User: How does this minibinder sit on its target, a DUF177 domain-containing protein from Balneolales?

Target: MVSFRFNEIPKGVSNDQLMLEAEDLDIEDSAISRIRLSMRFNKQDDNLRIECHVVTEAAFTCDRSLEVFQTELEGTYEVVFQVNVEDEKEELSGTLRRLDPAQNQIDISREIRDTVLLSIPIKKLHPRYIKKGEITGFEASYGSDPDSEDHDPRWDALAKLKQQIQKN

Starting binder: SREERERELARYRAQIRDLQRRIRELRRWYRERMARDRDPAGRREIRENYYRFLDAYQNKLRSLERMYRSVERQ

In silico complex, binder last:
């Protein structure tokens, strides 16, 4: 469970980090061990923005060689809570949710769980089988291979949008 | 604005197509692993993982499709 008391989050920008296990997110996958959740909060009177960075330690059986190997998976997600939202929104890179003024509990467990699950590569290959610079389709979302410098494409799109907004 | 709406629709379409592709890849992976792995306990674990990931992908896909339709109606 990943939840916070709204009134305990500092106004303005702050950071926090949590160490989670798969069971904390209701993930039944023996390959997943430790999950490091890094959060950047930006709290204002009528909104709360949470930028989440998730690094997951995993041990997979290689689909090619059948060897067990260790790797780190990376994912990001943004959750925004706002007063007076007409329609909540959900994308691969983030969610816009209503901020209920009477609600004291902020729960992002589902968003973090989804981020972890979506960061897991479908094809598990030992790093020695991954060619340097190889791009796999829309497949650049295979993400967090420890030998890959690739970012999740969802990150790249979000970063470009944020840059365009800041310049405007 | 109309321009923002069209960009939003395009974003949802791209994300929907990405998830549909990932679901196809997941199903292919499942078939390949089940054909290869002969151990009954290993096969049960592969099947359980498959359904967990499929459920996560399908739930996210349904959410994106709902969002797309909502924007389309505006």
């Amino acid at each position: 469970m990943v939840s916070f008391r709204f009134n305990e989050i500092p106004k303005g920008v702050s950071n926090d980090q949590l160490m989670l296990e798969a069971e904390d997110l209701d993930i039944e996958d023996s390959a997943i061990s430790r999950i490091r959740l890094s959060m950047r909060f930006n709290k204002q009177d009528d909104n709360l923005r949470i930028e989440c960075h998730v690094v997951t330690e995993a041990a997979f059986t290689c689909d090619r060689s059948l060897e067990v190997f260790q790797t780190e998976l990376e994912g990001t997600y943004e959750v925004v809570f706002q007063v007076n939202v007409e329609d909540e929104k959900e994308e691969l890179s983030g969610t816009l949710r209503r901020l209920d003024p009477a609600q004291n509990q902020i729960d992002i467990s589902r968003e973090i769980r989804d981020t972890v699950l979506l960061s897991i590569p479908i094809k598990k290959l030992h790093p020695r089988y991954i060619k340097k610079g190889e791009i796999t389709g829309f497949e650049a979302s295979y993400g967090s291979d420890p030998d890959s410098e690739d970012h999740d494409p969802r990150w790249d799109a979000l970063a470009k949008l944020k840059q365009q907004i800041q310049k405007n | 604005s109309r321009e923002e709406r069209e960009r939003e629709l395009a974003r949802y379409r791209a994300q929907i197509r990405d998830l549909q592709r990932r679901i196809r890849e997941l199903r292919r992976w499942y078939r390949e692993r089940m054909a290869r792995d002969r151990d009954p306990a290993g096969r049960r674990e592969i099947r359980e993982n498959y359904y967990r990931f499929l459920d996560a992908y399908q739930n996210k896909l349904r959410s994106l499709e709902r969002m797309y339709r909502s924007v389309e109606r505006q």

Expert: Two binder helices, the first running through R36 and the second including E45 to M67, cover the target's hydrophobic L92, L117, L118, I120 and I122. Binder arginines pair with target D63 and E91. All structures and binding effects here are computed, not measured.

User: Binder R11 and R33 form salt bridges with target E91 and D63, E25 touches I122, and F53 touches L117 and I120. What would you anticipate from R11->L, E25->R, R33->Y and F53->L?

Expert: A predicted decline. The binder shifts and L53 keeps I120, but both salt bridges vanish, a plausible cause.

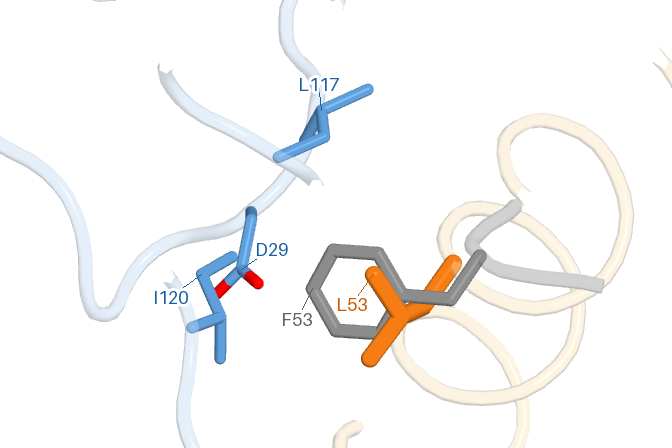
F53->L near target D29, L117 and I120, with the old side chain gray, the new orange and target residues blue. Throughout, dashed lines are the polar contacts of just the one model drawn; the text goes by what most predictions agree on, which may be fewer bonds.

User: Binder Q15, E45, R52 and S63 hydrogen-bond to target L92, S30, E28 and E90, respectively. Tighter or looser after Q15->M, E45->R, R52->D and S63->G?

Expert: Far looser, in prediction, with no reliable placement. Disturbing so many hydrogen bonds together may be too much.

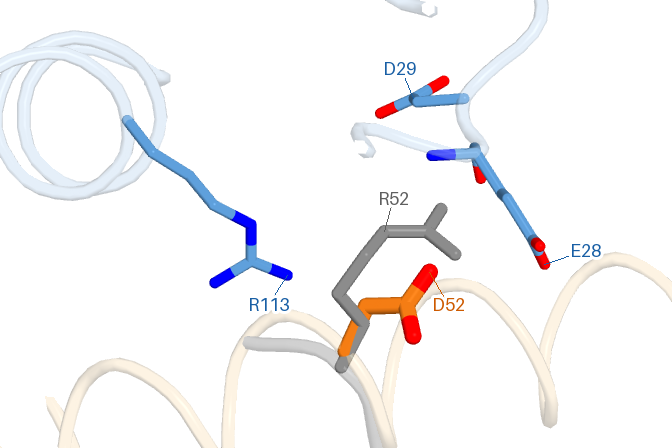
R52->D overlaid on the earlier pose, near target E28, D29 and R113.

User: Binder N59 has no stable partner. True or false: N59->H would cost binding.

Expert: False; predicted binding improves, making this the running best. Histidine hydrogen-bonds to target R110, perhaps through longer reach, although binder E8 loses its salt bridge with K89.

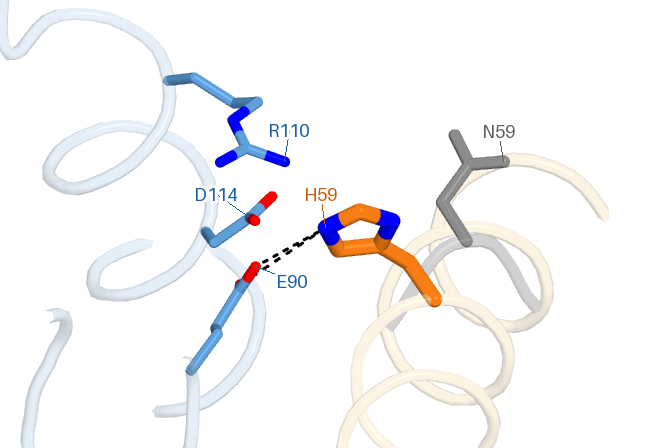
N59->H near target E90, R110 and D114.

User: Binder N49 grazes target E28 and D29, while F53 meets L117 and I120. What would N49->Q with F53->L do?

Expert: A large predicted improvement, and both carry forward. The binder shifts, Q49 brushes target K124, L53 keeps I120, and the E8 salt bridge returns. Smaller leucine may ease the fit, but it also appeared in a losing variant, and neither substitution is isolated.

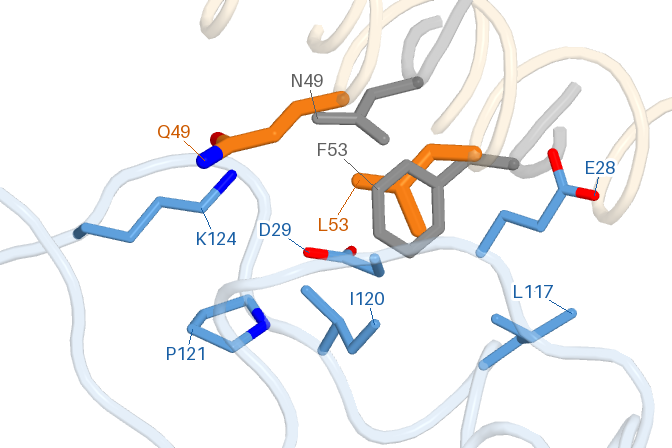
F53->L and N49->Q near target E28, D29, L117, I120 and K124.

User: Binder R22 now skims target L118 and I122. Tighter or looser after R22->K?

Expert: Looser, as modelled. Lysine rests against I122, but the shifted pose brings binder R52 near target R113, where repulsion may offset a new salt bridge with E28.

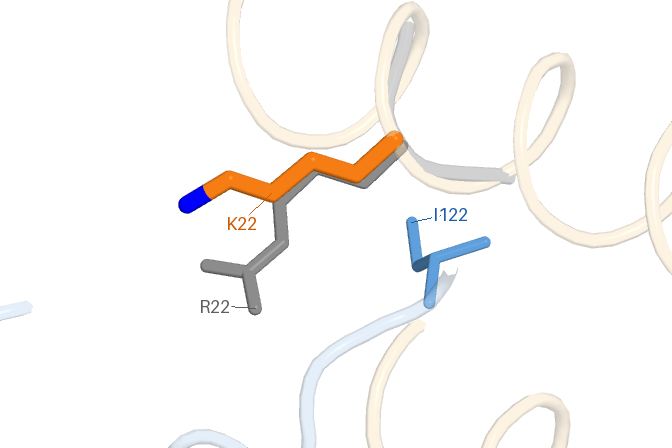
R22->K by target I122, with the old binder overlaid on the new pose.

User: Binder R52 hydrogen-bonds to target E28's backbone and touches D29 and L117. True or false: R52->D would cost binding.

Expert: True; the predicted loss is large. The binder sits differently and D52 has no lasting contact. In this setting, aspartate may struggle beside the acidic loop.

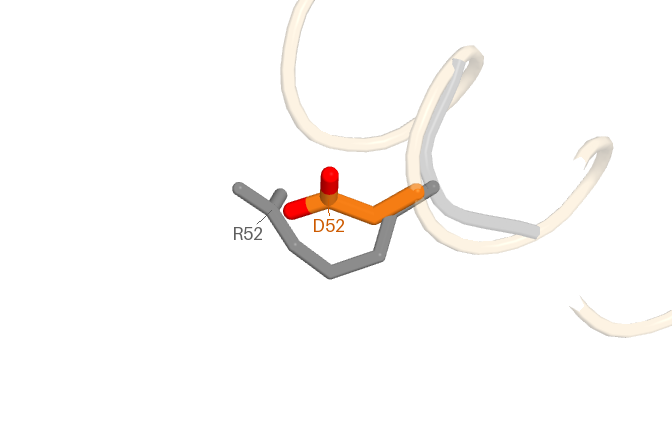
R52->D with the old binder overlaid on the new pose and no target residue close enough to draw.

User: Binder R11 forms a salt bridge with target E91. What do you expect from R11->Y?

Expert: A steep predicted decline. Tyrosine hydrogen-bonds to E91, but the pose shifts and binder Q15 loses its own bond there. The positive charge probably matters.

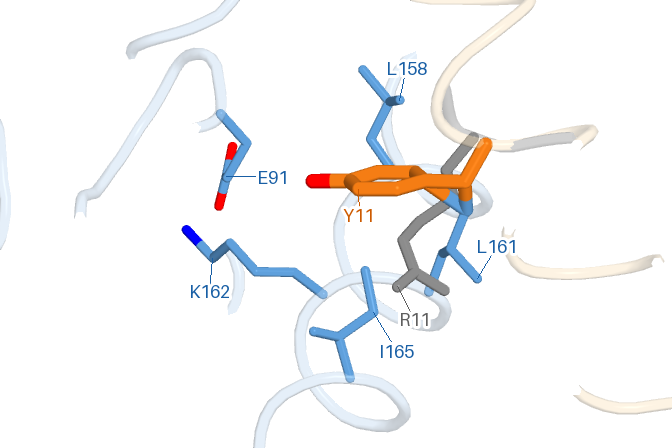
R11->Y near target E91, L158 and L161, with the old binder overlaid on the new pose.

User: With binder R22 skimming target L118 and I122, and R52 against E28, D29 and L117, is R22->K plus R52->D tighter or looser?

Expert: Much looser by prediction, with no dependable pose. Each hurts alone, and neither rescues the other.

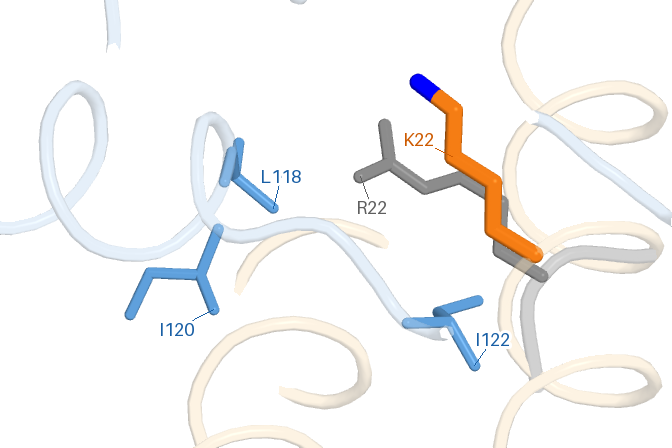
R22->K overlaid on the earlier pose, near target L118, I120 and I122.

User: Binder R11 pairs with target E91, L26 touches I122, R36 bonds to D63's backbone, and K60 pairs with E90 and D114. True or false: R11->Q, L26->W, R36->N and K60->H would cost binding.

Expert: True; predicted binding falls sharply, and placement is uncertain. Removing positive charges facing acidic residues is a likely cause, though tryptophan's bulk could contribute.

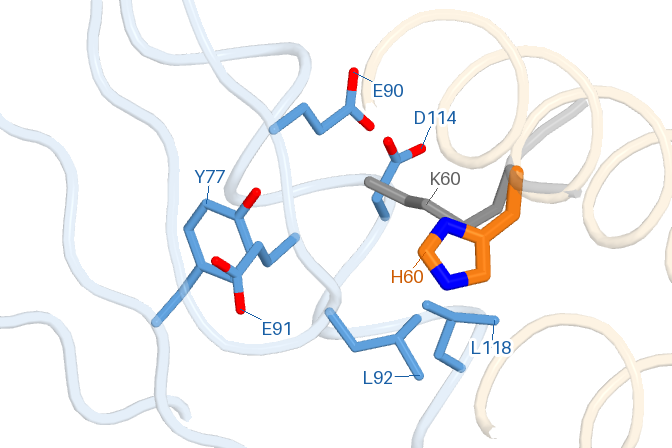
K60->H overlaid on the earlier pose, near target Y77, E90, L92 and D114.

User: Binder W29 lies against target D63, I122 and K123, hydrogen-bonding to D63 and I122's backbone. What would W29->K do?

Expert: A large predicted decline, leaving no trustworthy pose. Lysine could pair with D63, but presumably cannot replace the broad ring.

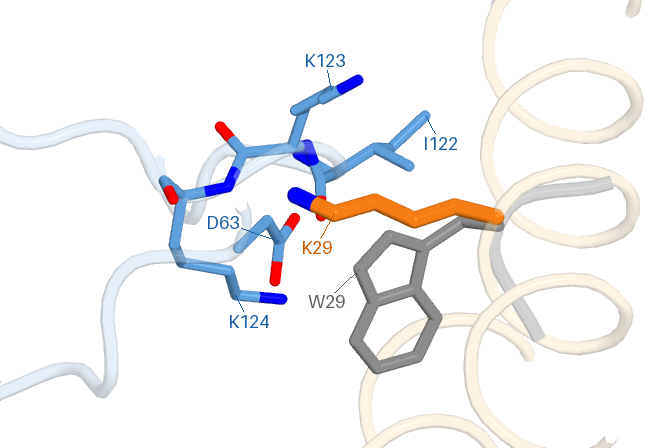
W29->K overlaid on the earlier pose, near target D63, I122, K123 and K124.

User: Binder Y12 bonds to target E90's backbone and covers E91, E25 grazes I122, L26 rests on it, and R28 has no regular partner. Tighter or looser after Y12->H, E25->Q, L26->M and R28->I?

Expert: Looser, as computed. In a shifted pose, Q25 meets I122 and I28 stays free, while H12 and M26 only brush their partners. Poorer packing there may be responsible.

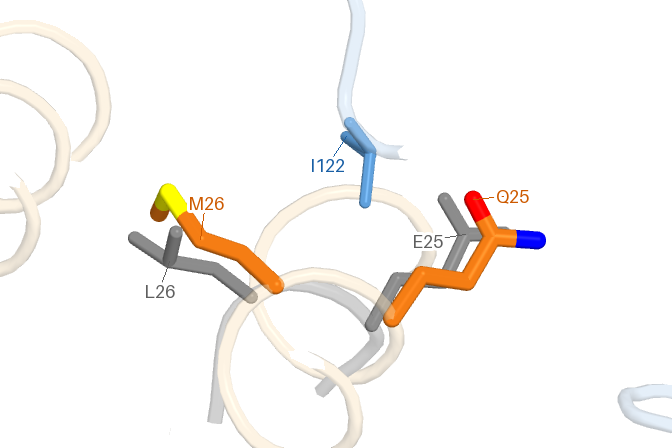
E25->Q and L26->M by target I122, with the old binder overlaid on the new pose.

User: Binder R52 meets target E28, D29 and L117, and S63 grazes E90. True or false: R52->D with S63->G would cost binding.

Expert: True, heavily, in prediction. The pose changes and neither new residue holds a contact, much as with R52->D alone.

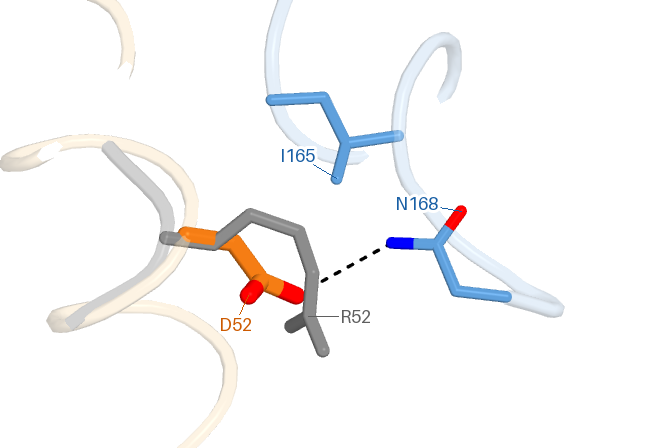
R52->D near target I165 and N168, with the old binder overlaid on the new pose.

User: Binder Q49 only brushes target K124. What would you anticipate from Q49->A?

Expert: A large predicted decline, with no reliable placement. That light contact doesn't explain so big an effect.

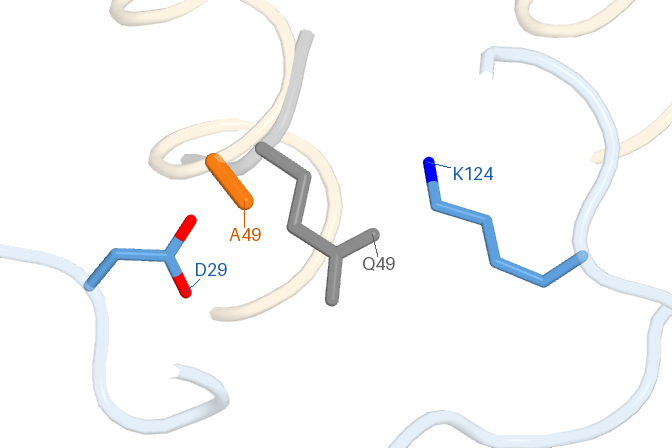
Q49->A overlaid on the earlier pose, near target D29 and K124.

User: Binder R22 skims target L118 and I122, and R36 bonds to D63's backbone. Tighter or looser after R22->D and R36->T?

Expert: Looser, as modelled. D22 touches I122, but T36 loses contact, probably being too short. The shifted pose again puts binder R52 near target R113.

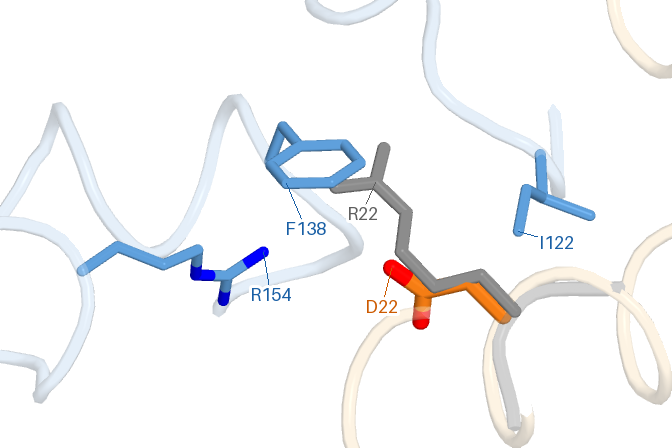
R22->D near target I122, F138 and R154, with the old binder overlaid on the new pose.

User: Binder D18 grazes target L92, R22 skims L118 and I122, E45 brushes T61, and R52 meets E28, D29 and L117. True or false: D18->M, R22->N, E45->Q and R52->D would cost binding.

Expert: False; predicted binding improves, giving a new running best. With the binder shifted, M18 nestles against target F138 and Y142, N22 touches I122 and F138 and hydrogen-bonds to S141, and Q45 bonds to S30. D52 now bonds to the E28 and D29 backbone and forms a salt bridge with R113. Since R52->D hurts alone, its companions probably enable a pose that suits aspartate.

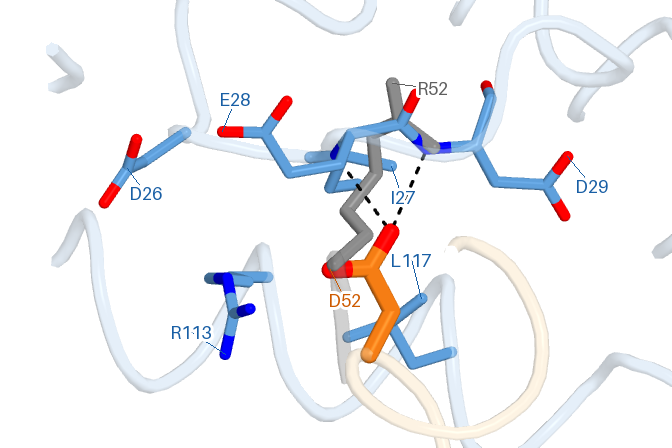
R52->D near target I27, E28, D29, R113 and L117.

User: Binder R33 forms a salt bridge with target D63, and D55 with R110 and R113. What about R33->K with D55->G?

Expert: Essentially no predicted change, so the running best stands. Lysine keeps the D63 pairing, while G55 contacts nothing, suggesting D55's salt bridges are dispensable.

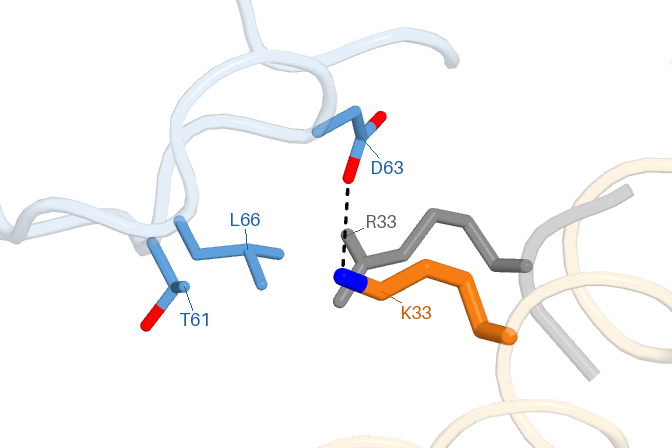
R33->K near target T61, D63 and L66.

User: Binder A10 and Q20 lack stable partners, Y12 meets target E90 and E91, and Y57 covers L118, I122 and F138. Tighter or looser after A10->L, Y12->N, Q20->R and Y57->K?

Expert: Far looser in prediction, without a credible pose. Losing both tyrosines is the likely reason, with lysine ill suited to that hydrophobic patch.

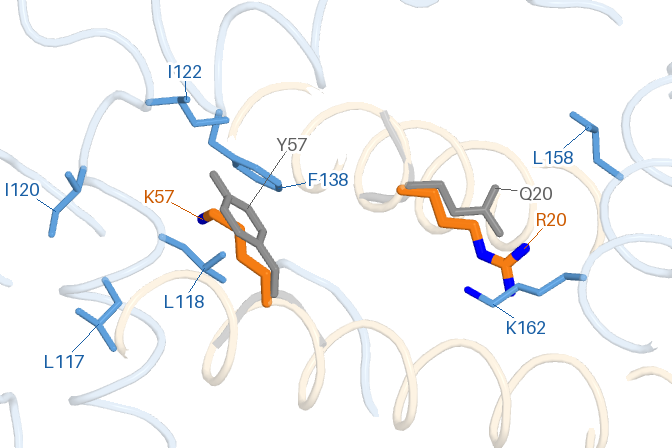
Y57->K and Q20->R overlaid on the earlier pose, near target L118, I122 and F138.

User: Binder A56 rests against target L117. True or false: A56->G would cost binding.

Expert: True; the predicted loss is large and placement uncertain. Glycine removes the methyl facing L117 and may also loosen the helix.

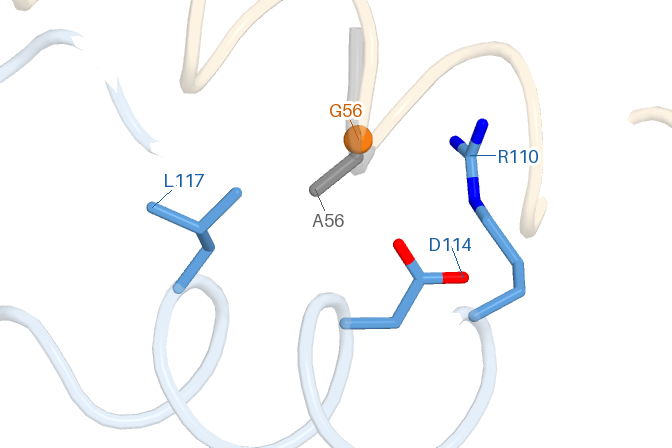
A56->G overlaid on the earlier pose, near target R110, D114 and L117.

User: Which design is best overall, and what does this target want?

Expert: The best carries D18->M, R22->N, E45->Q, N49->Q, R52->D, F53->L and N59->H. Its interface is confidently modelled, and its predicted binding far exceeds the starting design's.

Final binder: SREERERELARYRAQIRMLQRNIRELRRWYRERMARDRDPAGRRQIREQYYDLLDAYQHKLRSLERMYRSVERQ

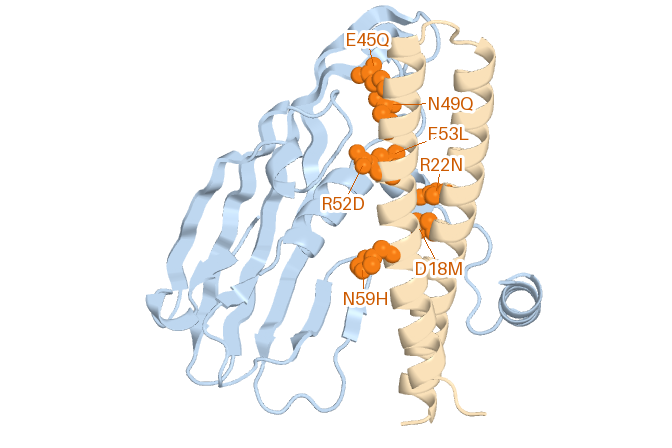
The final complex, target pale blue and binder pale orange, with side chains that differ from the start as orange spheres.

The predictions favor nonpolar and aromatic cover for the target's hydrophobic surface: binder W29 and L26 at I122, A56 at L117, L53 at I120, Y57 at L118, and M18 at F138 and Y142. Around that, they favor positive charge at binder 11, 33 and 60, facing target E91, D63 and E90, along with Y12, R36, Q49 and H59. Single substitutions support R11, W29, Q49, A56 and H59 most directly.

They disfavor tyrosine at binder 11, lysine at 29, alanine at 49 and glycine at 56. Aspartate at 52 is favored only in the variant that also carries M18, N22 and Q45, so those are best kept together.